Student: Which surface of the target does the binder cover?

Tutor: The target is N-(5'-phosphoribosyl)anthranilate isomerase from Rhodobacterales, possibly just one domain of it. The binder covers exposed strands and neighboring helices, where hydrophobic patches lie among arginines. All structures and outcomes here come from computation, not experiment.

Student: The target sequence is MITKKHPIASPDAYMTDLFSSRIACEGGIVRRRWRDIERYVGRDQFIAELHRRGFRAIENAGHVVIFCNRDPITAIA

The starting 76-residue minibinder is HATRSEKYEELRELLREAAETDNPKVRFINPGTSAADLADEMEQALDSGLLVDENGDASADEILDEFVRNIRRALS

Co-folded model of the target and the binder:
């Protein structure tokens, strides 16, 4: 969980580190560089993971801001 | 300089416009919700201390300032 770098930044290890962080687990917002996502995970795999989790993200100017939650209003329905 | 509240109002309008115009410089991933609601979520996260840059190089306020500035530029 904390040892994100030792086994080389594999896609699973990178995403586990990102989505298992305290901020992500509390439904917060995490910013990453898009270049790092592409390098360590790959665009298609990252987008598929967001779809699977129901998380939204906005990419602009080389950064991606990841909303580590489902739409709160949807949770009631 | 704009207050935090004014920055969130601007961000809401900017994200709404970016989504409505399908601006290629502002890419929404998994867009199943209103883009304007994302600005409200960002405000909530900042107020709760839940907005973070992984490397810790930028404070939450700096992240907001950069986000607003860069989207404003993309829509200009």
């Amino acid at each position: 969980m904390i040892t994100k770098k030792h086994p080389i930044a594999s896609p699973d290890a990178y995403m586990t580190d990102l989505f298992s962080s305290r901020i992500a687990c509390e439904g917060g917002i995490v910013r990453r560089r898009w270049r790092d996502i592409e390098r360590y995970v790959g665009r298609d795999q990252f987008i598929a993971e967001l779809h699977r989790r129901g998380f939204r993200a906005i990419e602009n100017a080389g950064h991606v801001v990841i909303f580590c939650n489902r739409d709160p209003i949807t949770a009631i329905a | 300089h704009a207050t935090r509240s004014e920055k969130y109002e601007e961000l809401r309008e900017l994200l709404r416009e970016a989504a409505e115009t399908d601006n290629p410089k502002v890419r929404f991933i998994n867009p199943g919700t209103s883009a304007a609601d994302l600005a409200d979520e960002m405000e909530q996260a900042l107020d709760s201390g839940l907005l973070v840059d992984e490397n810790g190089d930028a404070s939450a306020d700096e992240i907001l300032d950069e986000f607003v500035r860069n989207i404003r530029r993309a829509l200009s």

One mutant changes the binder's Glu41 to Asp, Glu54 to Phe and Ile71 to Ala. The glutamates form salt bridges with target Arg56 and Arg32, respectively, while Ile71 grazes target Asn60. What happens?

Tutor: It is strongly disfavored by the calculation, so the start remains the incumbent, our best design so far. No reliable complex emerges, and no single substitution can be blamed.

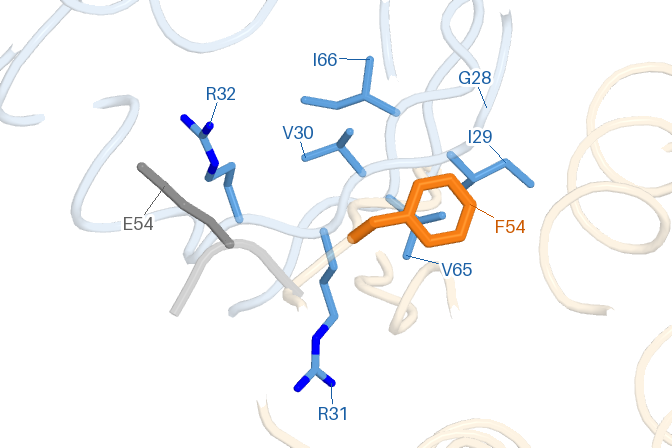
Glu54 to Phe is overlaid on the earlier pose near target Val30, Arg31 and Arg32, with the old side chain gray, the new orange and the target blue. Throughout, dashed lines are the polar contacts of just the one model drawn; a bond that most other predictions lack is treated as absent in the text.

Student: What about Asp57 to Glu and Phe67 to Leu? Binder Asp57 has no steady partner, and binder Phe67 rests against target Ile58 and Val65.

Tutor: That is a predicted gain, and both carry forward. Glu57 pairs with target Arg33, while Leu67 only brushes target Asn60. Binder Met42 now reaches target Phe67, and binder Glu54 reaches target Ser21 and Val30. The added contacts may outweigh the lost aromatic packing.

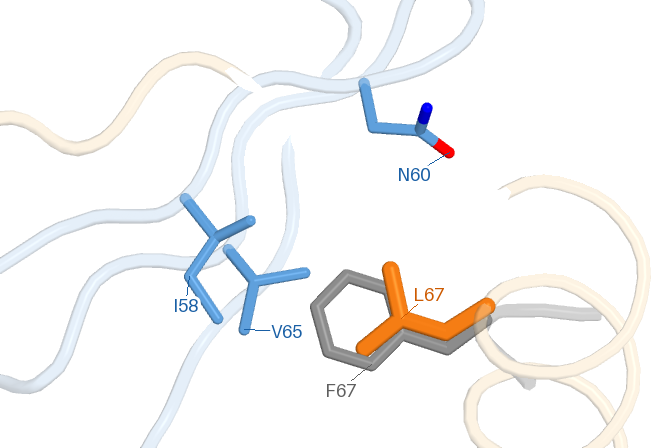
Phe67 to Leu is shown with target Ile58, Asn60 and Val65.

Student: And Leu38 to Arg, Glu41 to Lys and Leu67 to Met? Leu38 nestles against target Arg56, Ile58 and Phe67, Glu41 pairs with that arginine, and Leu67 skims target Asn60.

Tutor: The mutant is far inferior by the score and cannot be placed reliably. Two positive charges near target Arg56 probably repel it.

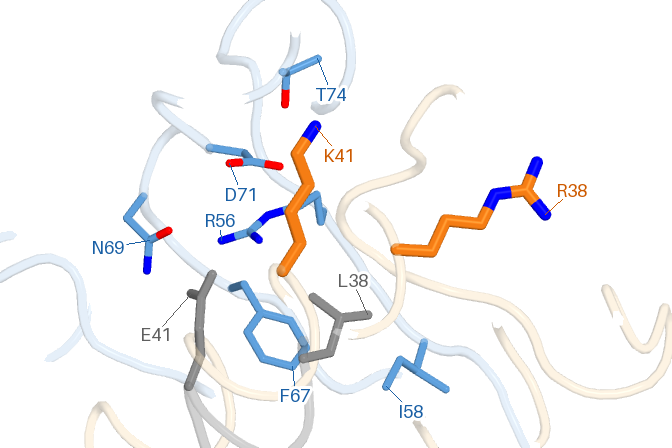
Leu38 to Arg and Glu41 to Lys are overlaid on the earlier pose near target Arg56, Ile58 and Phe67.

Student: Take Leu15 to Met, Ala45 to Leu and Glu54 to Gln. The originals touch target Ile58, Ile29 and Arg32, respectively.

Tutor: The predicted loss is large, with no dependable model of the complex. Leucine might crowd target Ile29, but that is a guess.

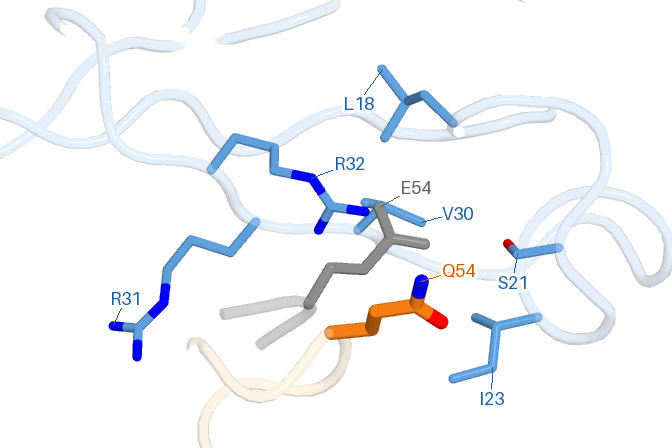
Glu54 to Gln is shown with target Ser21, Val30 and Arg32.

Student: How do Glu41 to Leu, Glu57 to Met and Glu66 to Pro fare? These glutamates pair with target Arg56, Arg33 and Arg31, in that order.

Tutor: The calculation heavily disfavors them and settles on no arrangement. The charges behind those salt bridges are gone, and proline may disrupt the binder's third helix.

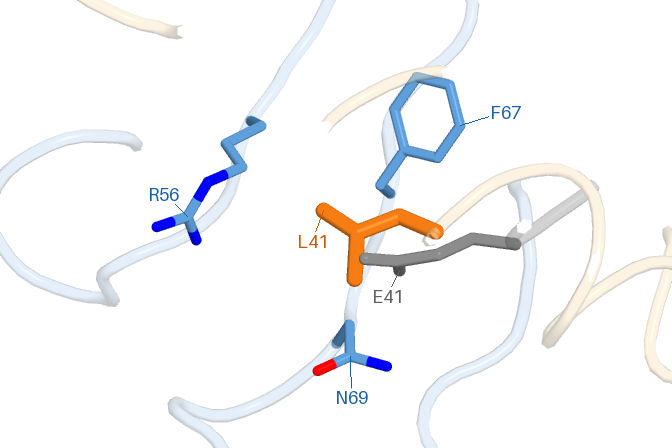
Glu41 to Leu is shown with target Arg56, Phe67 and Asn69.

Student: Consider Lys25 to Asn, Glu41 to Gln and Glu57 to Gln. Lys25's backbone hydrogen-bonds to target Asn60, and the glutamates pair with target Arg56 and Arg33.

Tutor: This is a large predicted loss, with the placement uncertain. Glutamine keeps glutamate's size without its charge, so charge may matter at one or both sites.

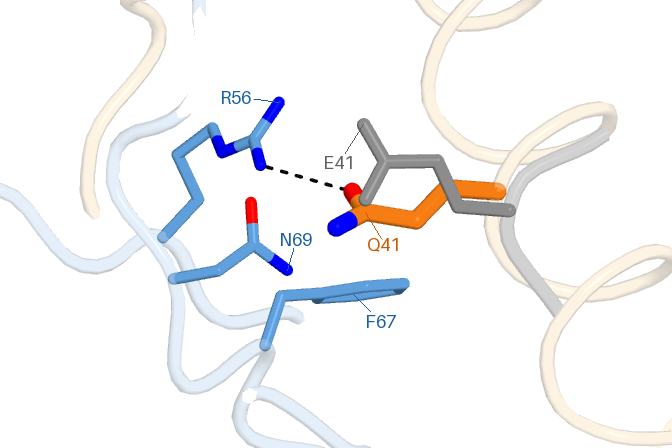
Glu41 to Gln is shown near target Arg56 and Phe67.

Student: What of Phe28 to Val, Glu41 to Tyr and Glu57 to Phe? Phe28 lies against target Ile58, and the glutamates have those same arginine partners.

Tutor: By the score, it is much inferior. Tyr41 contacts target Arg56, Phe67 and Asn69 and adds hydrogen bonds, but Val28 only grazes target Ala57, and Phe57 finds no steady partner. Binder Glu54 also loses its bridge to target Arg32. The tyrosine's contacts apparently cannot repay the lost packing and charge pairing.

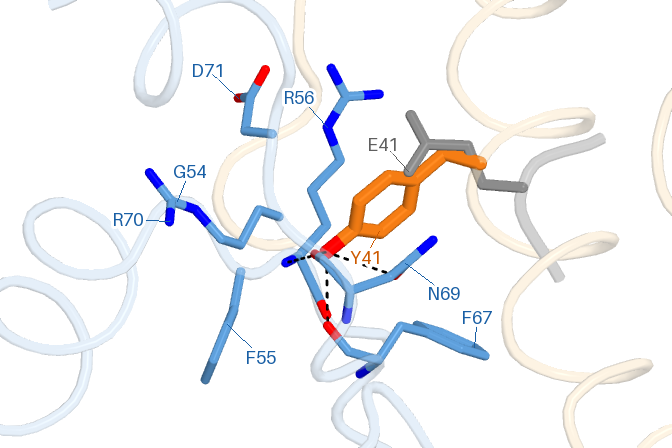
Glu41 to Tyr is shown near target Arg56, Phe67 and Asn69, with the old binder overlaid on the new pose.

Student: Suppose Phe28 goes to Ala, Leu38 to Met and Asp53 to Lys. The first two share target Ile58, and Asp53 pairs with target Arg31.

Tutor: That is sharply disfavored by the calculation, with no trustworthy complex. Alanine removes a hydrophobic ring and lysine puts like charges together, either of which could hurt.

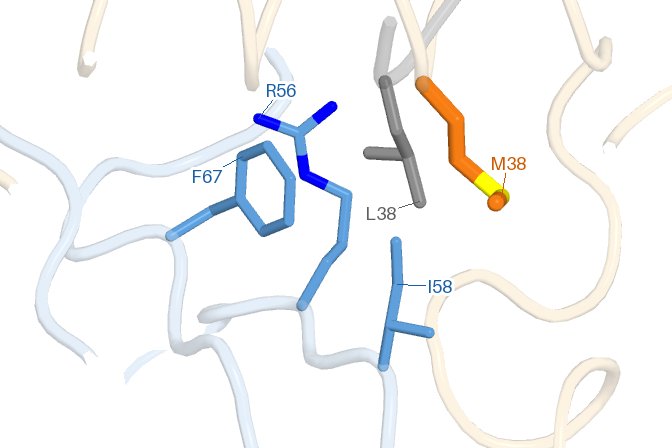
Leu38 to Met is overlaid on the earlier pose near target Arg56, Ile58 and Phe67.

Student: And Arg27 to Gln, Leu38 to Asp and Glu54 to Arg? Arg27 sits near target Arg43 and shares a backbone hydrogen bond with target Glu59. Leu38 touches target Ile58 and Phe67, and Glu54 pairs with target Arg32.

Tutor: A large predicted loss follows, and the position is unresolved. Any relief of repulsion at Arg27 is probably outweighed by a charge on the hydrophobic patch or an arginine facing target Arg32.

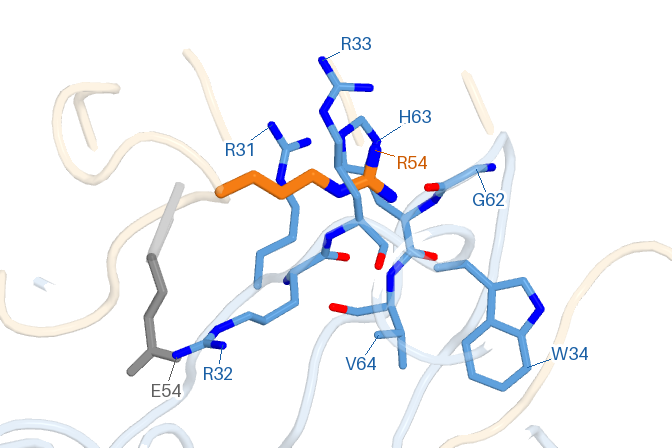
Glu54 to Arg is overlaid on the earlier pose near target Arg31, Arg32 and Arg33.

Student: What about Val26 to Phe and Ile29 to Asp? Val26 lightly touches target Ile58, Glu59 and Asn60. Binder Ile29 fits against target Ile47, Leu50 and Ala57.

Tutor: The pair is far inferior by the score and yields no credible complex. Burying aspartate among nonpolar side chains is likely costly, though phenylalanine's bulk may contribute.

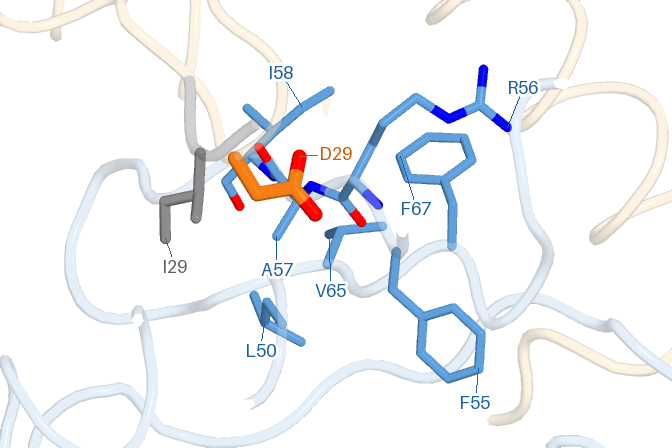
Ile29 to Asp is overlaid on the earlier pose near target Leu50, Ala57 and Ile58.

Student: Take Glu41 to Ser, Glu54 to Phe and Glu57 to Gln, whose glutamates pair with target Arg56, Arg32 and Arg33.

Tutor: The calculation strongly disfavors this mutant and cannot place it with confidence. Removing so much negative charge plausibly suits this arginine-rich face poorly.

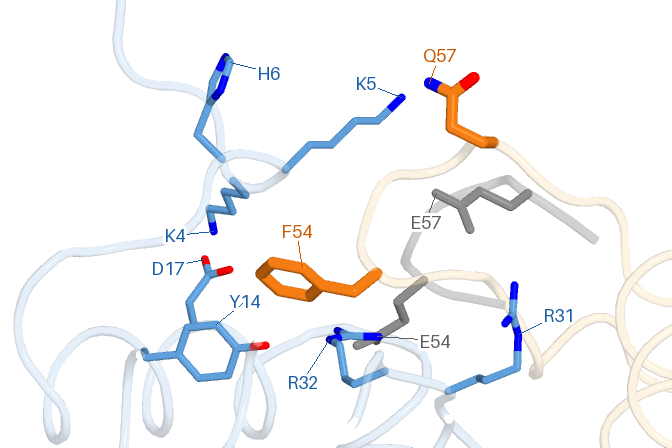
Glu54 to Phe and Glu57 to Gln are shown with target Asp17, Arg31 and Arg32.

Student: How about Glu41 to Asp and Glu54 to Asp? Besides pairing with target Arg56 and Arg32, respectively, they touch target Phe67 and Ser21.

Tutor: It is a predicted loss. Both salt bridges survive, but Asp54 misses the hydrogen bond to target Ser21, and binder Asn55 loses one to target Arg33's backbone. Reach may matter as well as charge.

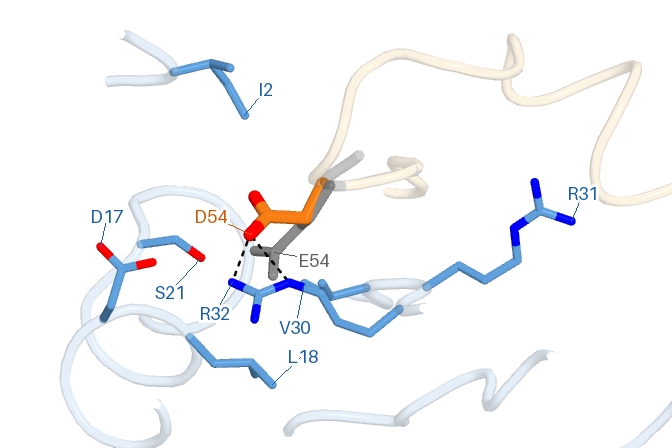
Glu54 to Asp is shown with target Ser21, Val30 and Arg32.

Student: And Val52 to Ile, Glu57 to Asp and Glu66 to Asp? Val52 touches target Ile23 and Val30, with backbone hydrogen bonds to target Ile29 and Arg31. The glutamates pair with target Arg33 and Arg31.

Tutor: It is about level by the score, so the incumbent stays. All those contacts persist, suggesting that either acid can serve at positions 57 and 66.

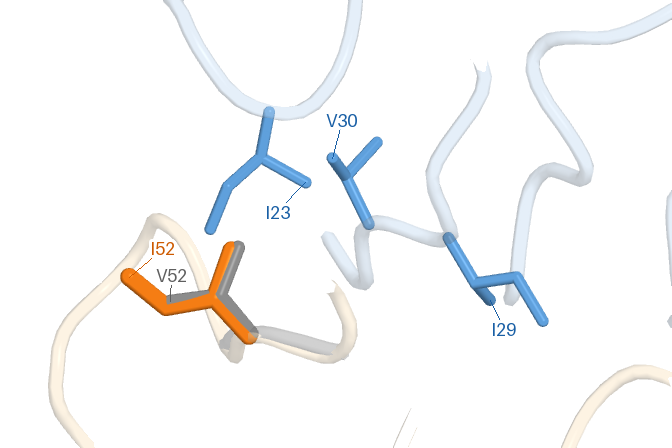
Val52 to Ile is shown with target Ile23, Ile29 and Val30.

Student: What of Met42 to Leu and Val52 to Leu? Met42 touches target Ile29 and Phe67, and Val52 touches target Ile23 and Val30.

Tutor: The calculation disfavors it. Leu42 loses target Phe67, Leu52 loses target Val30, and binder Glu54 and Asn55 also shed contacts. Methionine's reach and valine's strand-friendly branching may fit better.

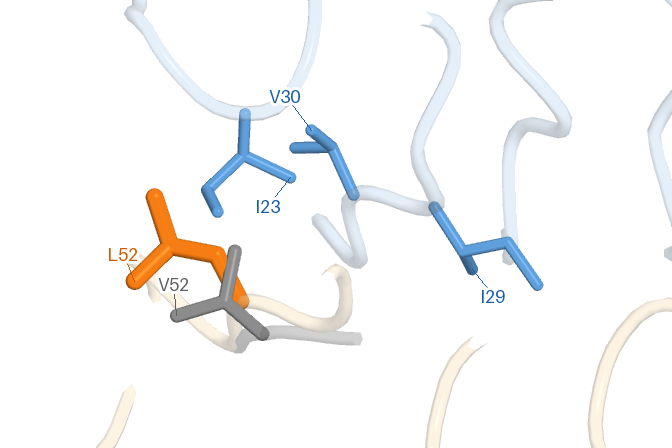
Val52 to Leu is shown with target Ile23, Ile29 and Val30.

Student: Consider Val52 to Ile, Leu67 to Met and Asn70 to Asp. Val52 has its strand contacts, Leu67 brushes target Asn60, and Asn70 touches target Ala61.

Tutor: The predicted loss is large. The binder shifts, and although Met67 reaches target Val65 and Asp70 keeps its partner, Ile52 loses its backbone hydrogen bonds and target Val30. Ile52 was tolerated earlier, so suspicion falls on its companions or the combination.

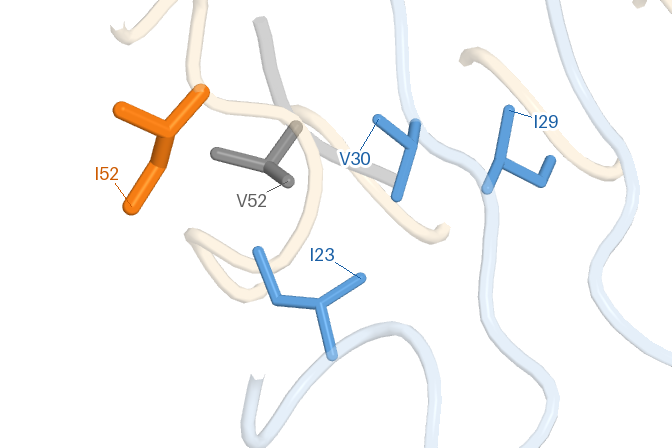
Val52 to Ile is shown beside target Ile23 and Val30.

Student: And Arg27 to Lys, Val52 to Leu and Glu66 to Asp? The originals lie by target Arg43 and Glu59, Ile23 and Val30, and Arg31, respectively.

Tutor: This mutant is inferior by the score. Lys27 adds contact with target Glu59 but remains near Arg43, and Asp66 keeps its bridge. Leu52 again loses target Val30, while binder Glu54 and Asn55 lose hydrogen bonds, making leucine the likeliest cause.

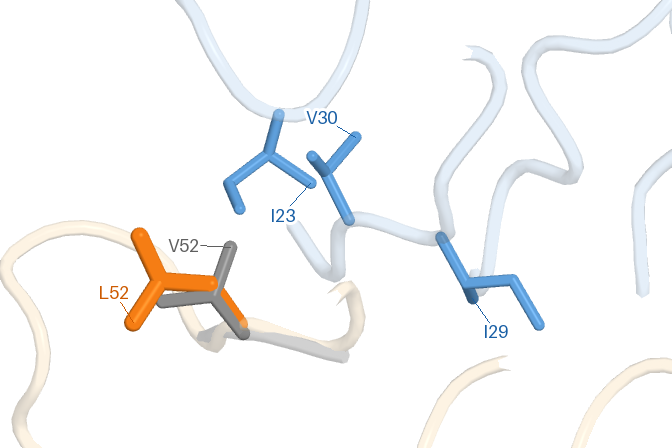
Val52 to Leu is shown beside target Ile23 and Val30.

Student: What about Leu50 to Lys, Glu54 to Leu and Ser59 to Thr? Binder Leu50 touches target Glu26, Glu54 contacts target Ser21, Val30 and Arg32, and Ser59 has no steady partner.

Tutor: The calculation favors it, and it becomes the incumbent. Leu54 gives up the salt bridge and the bond to Ser21 but lies against target Leu18, Val30 and Arg32. Lys50 retains only its backbone bond to target Ile29, Thr59 finds no partner, and binder Asn55 gains a hydrogen bond to target Asp36. Leucine's hydrophobic fit may explain the gain, though no mutant isolates it.

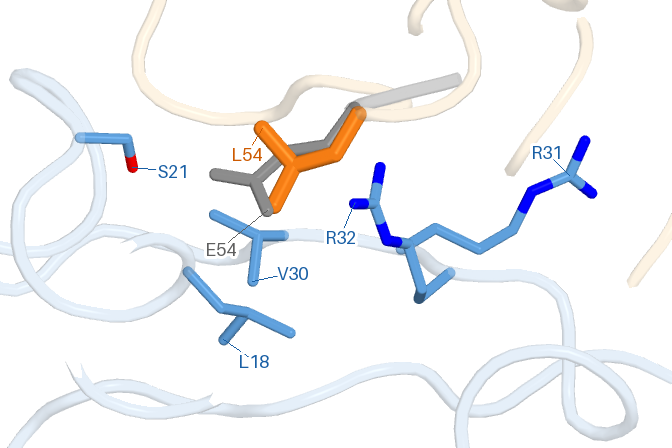
Glu54 to Leu is shown with target Leu18, Val30 and Arg32.

Student: And Leu15 to Val with Leu67 to Asn? Leu15 rests on target Ile58, and Leu67 makes scant contact with the target.

Tutor: That is a large predicted loss, with no reliable complex. These contacts hardly explain it, though both substitutions might weaken the binder's helices.

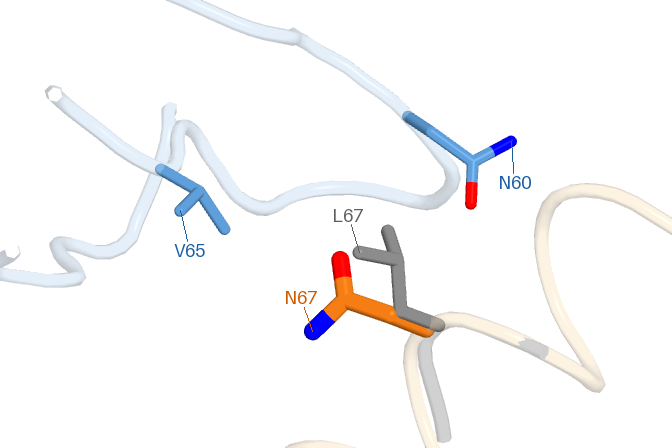
Leu67 to Asn is overlaid on the earlier pose near target Asn60 and Val65.

Student: Which design is best overall?

Tutor: The incumbent, with Asp57 to Glu, Phe67 to Leu, Leu50 to Lys, Glu54 to Leu and Ser59 to Thr. It is far superior to the start by the score, and its interface is confidently predicted.

Its sequence is HATRSEKYEELRELLREAAETDNPKVRFINPGTSAADLADEMEQALDSGKLVDLNGEATADEILDELVRNIRRALS

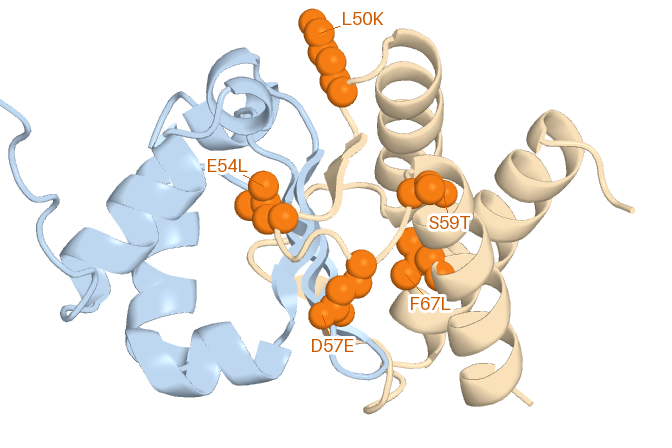
The final complex shows the target in pale blue and the binder in pale orange, with side chains that differ from the start as orange spheres.

Student: So what does this target want from a binder?

Tutor: Substitutions always come in groups here, so individual preferences are inferences. The predictions favor backbone pairing on two sides: binder positions 27 and 29 with target Glu59 and Ala57, and positions 50, 52 and 54 with target Ile29 and Arg31.

They favor hydrophobic binder side chains at Leu15, Phe28 and Leu38 around target Ile58, at Ile29 against target Ile47 and Leu50, and at Met42 against target Phe67. Valine, or perhaps isoleucine, suits position 52, and leucine appears to suit 54. They also favor acids facing the target's arginines: Glu41 for Arg56, Asp53 and an acid at 66 for Arg31, and an acid at 57 for Arg33.

The predictions argue against charges on the hydrophobic patches, added positive charges beside those arginines, replacing Glu41, shrinking Phe28 and placing leucine at 52.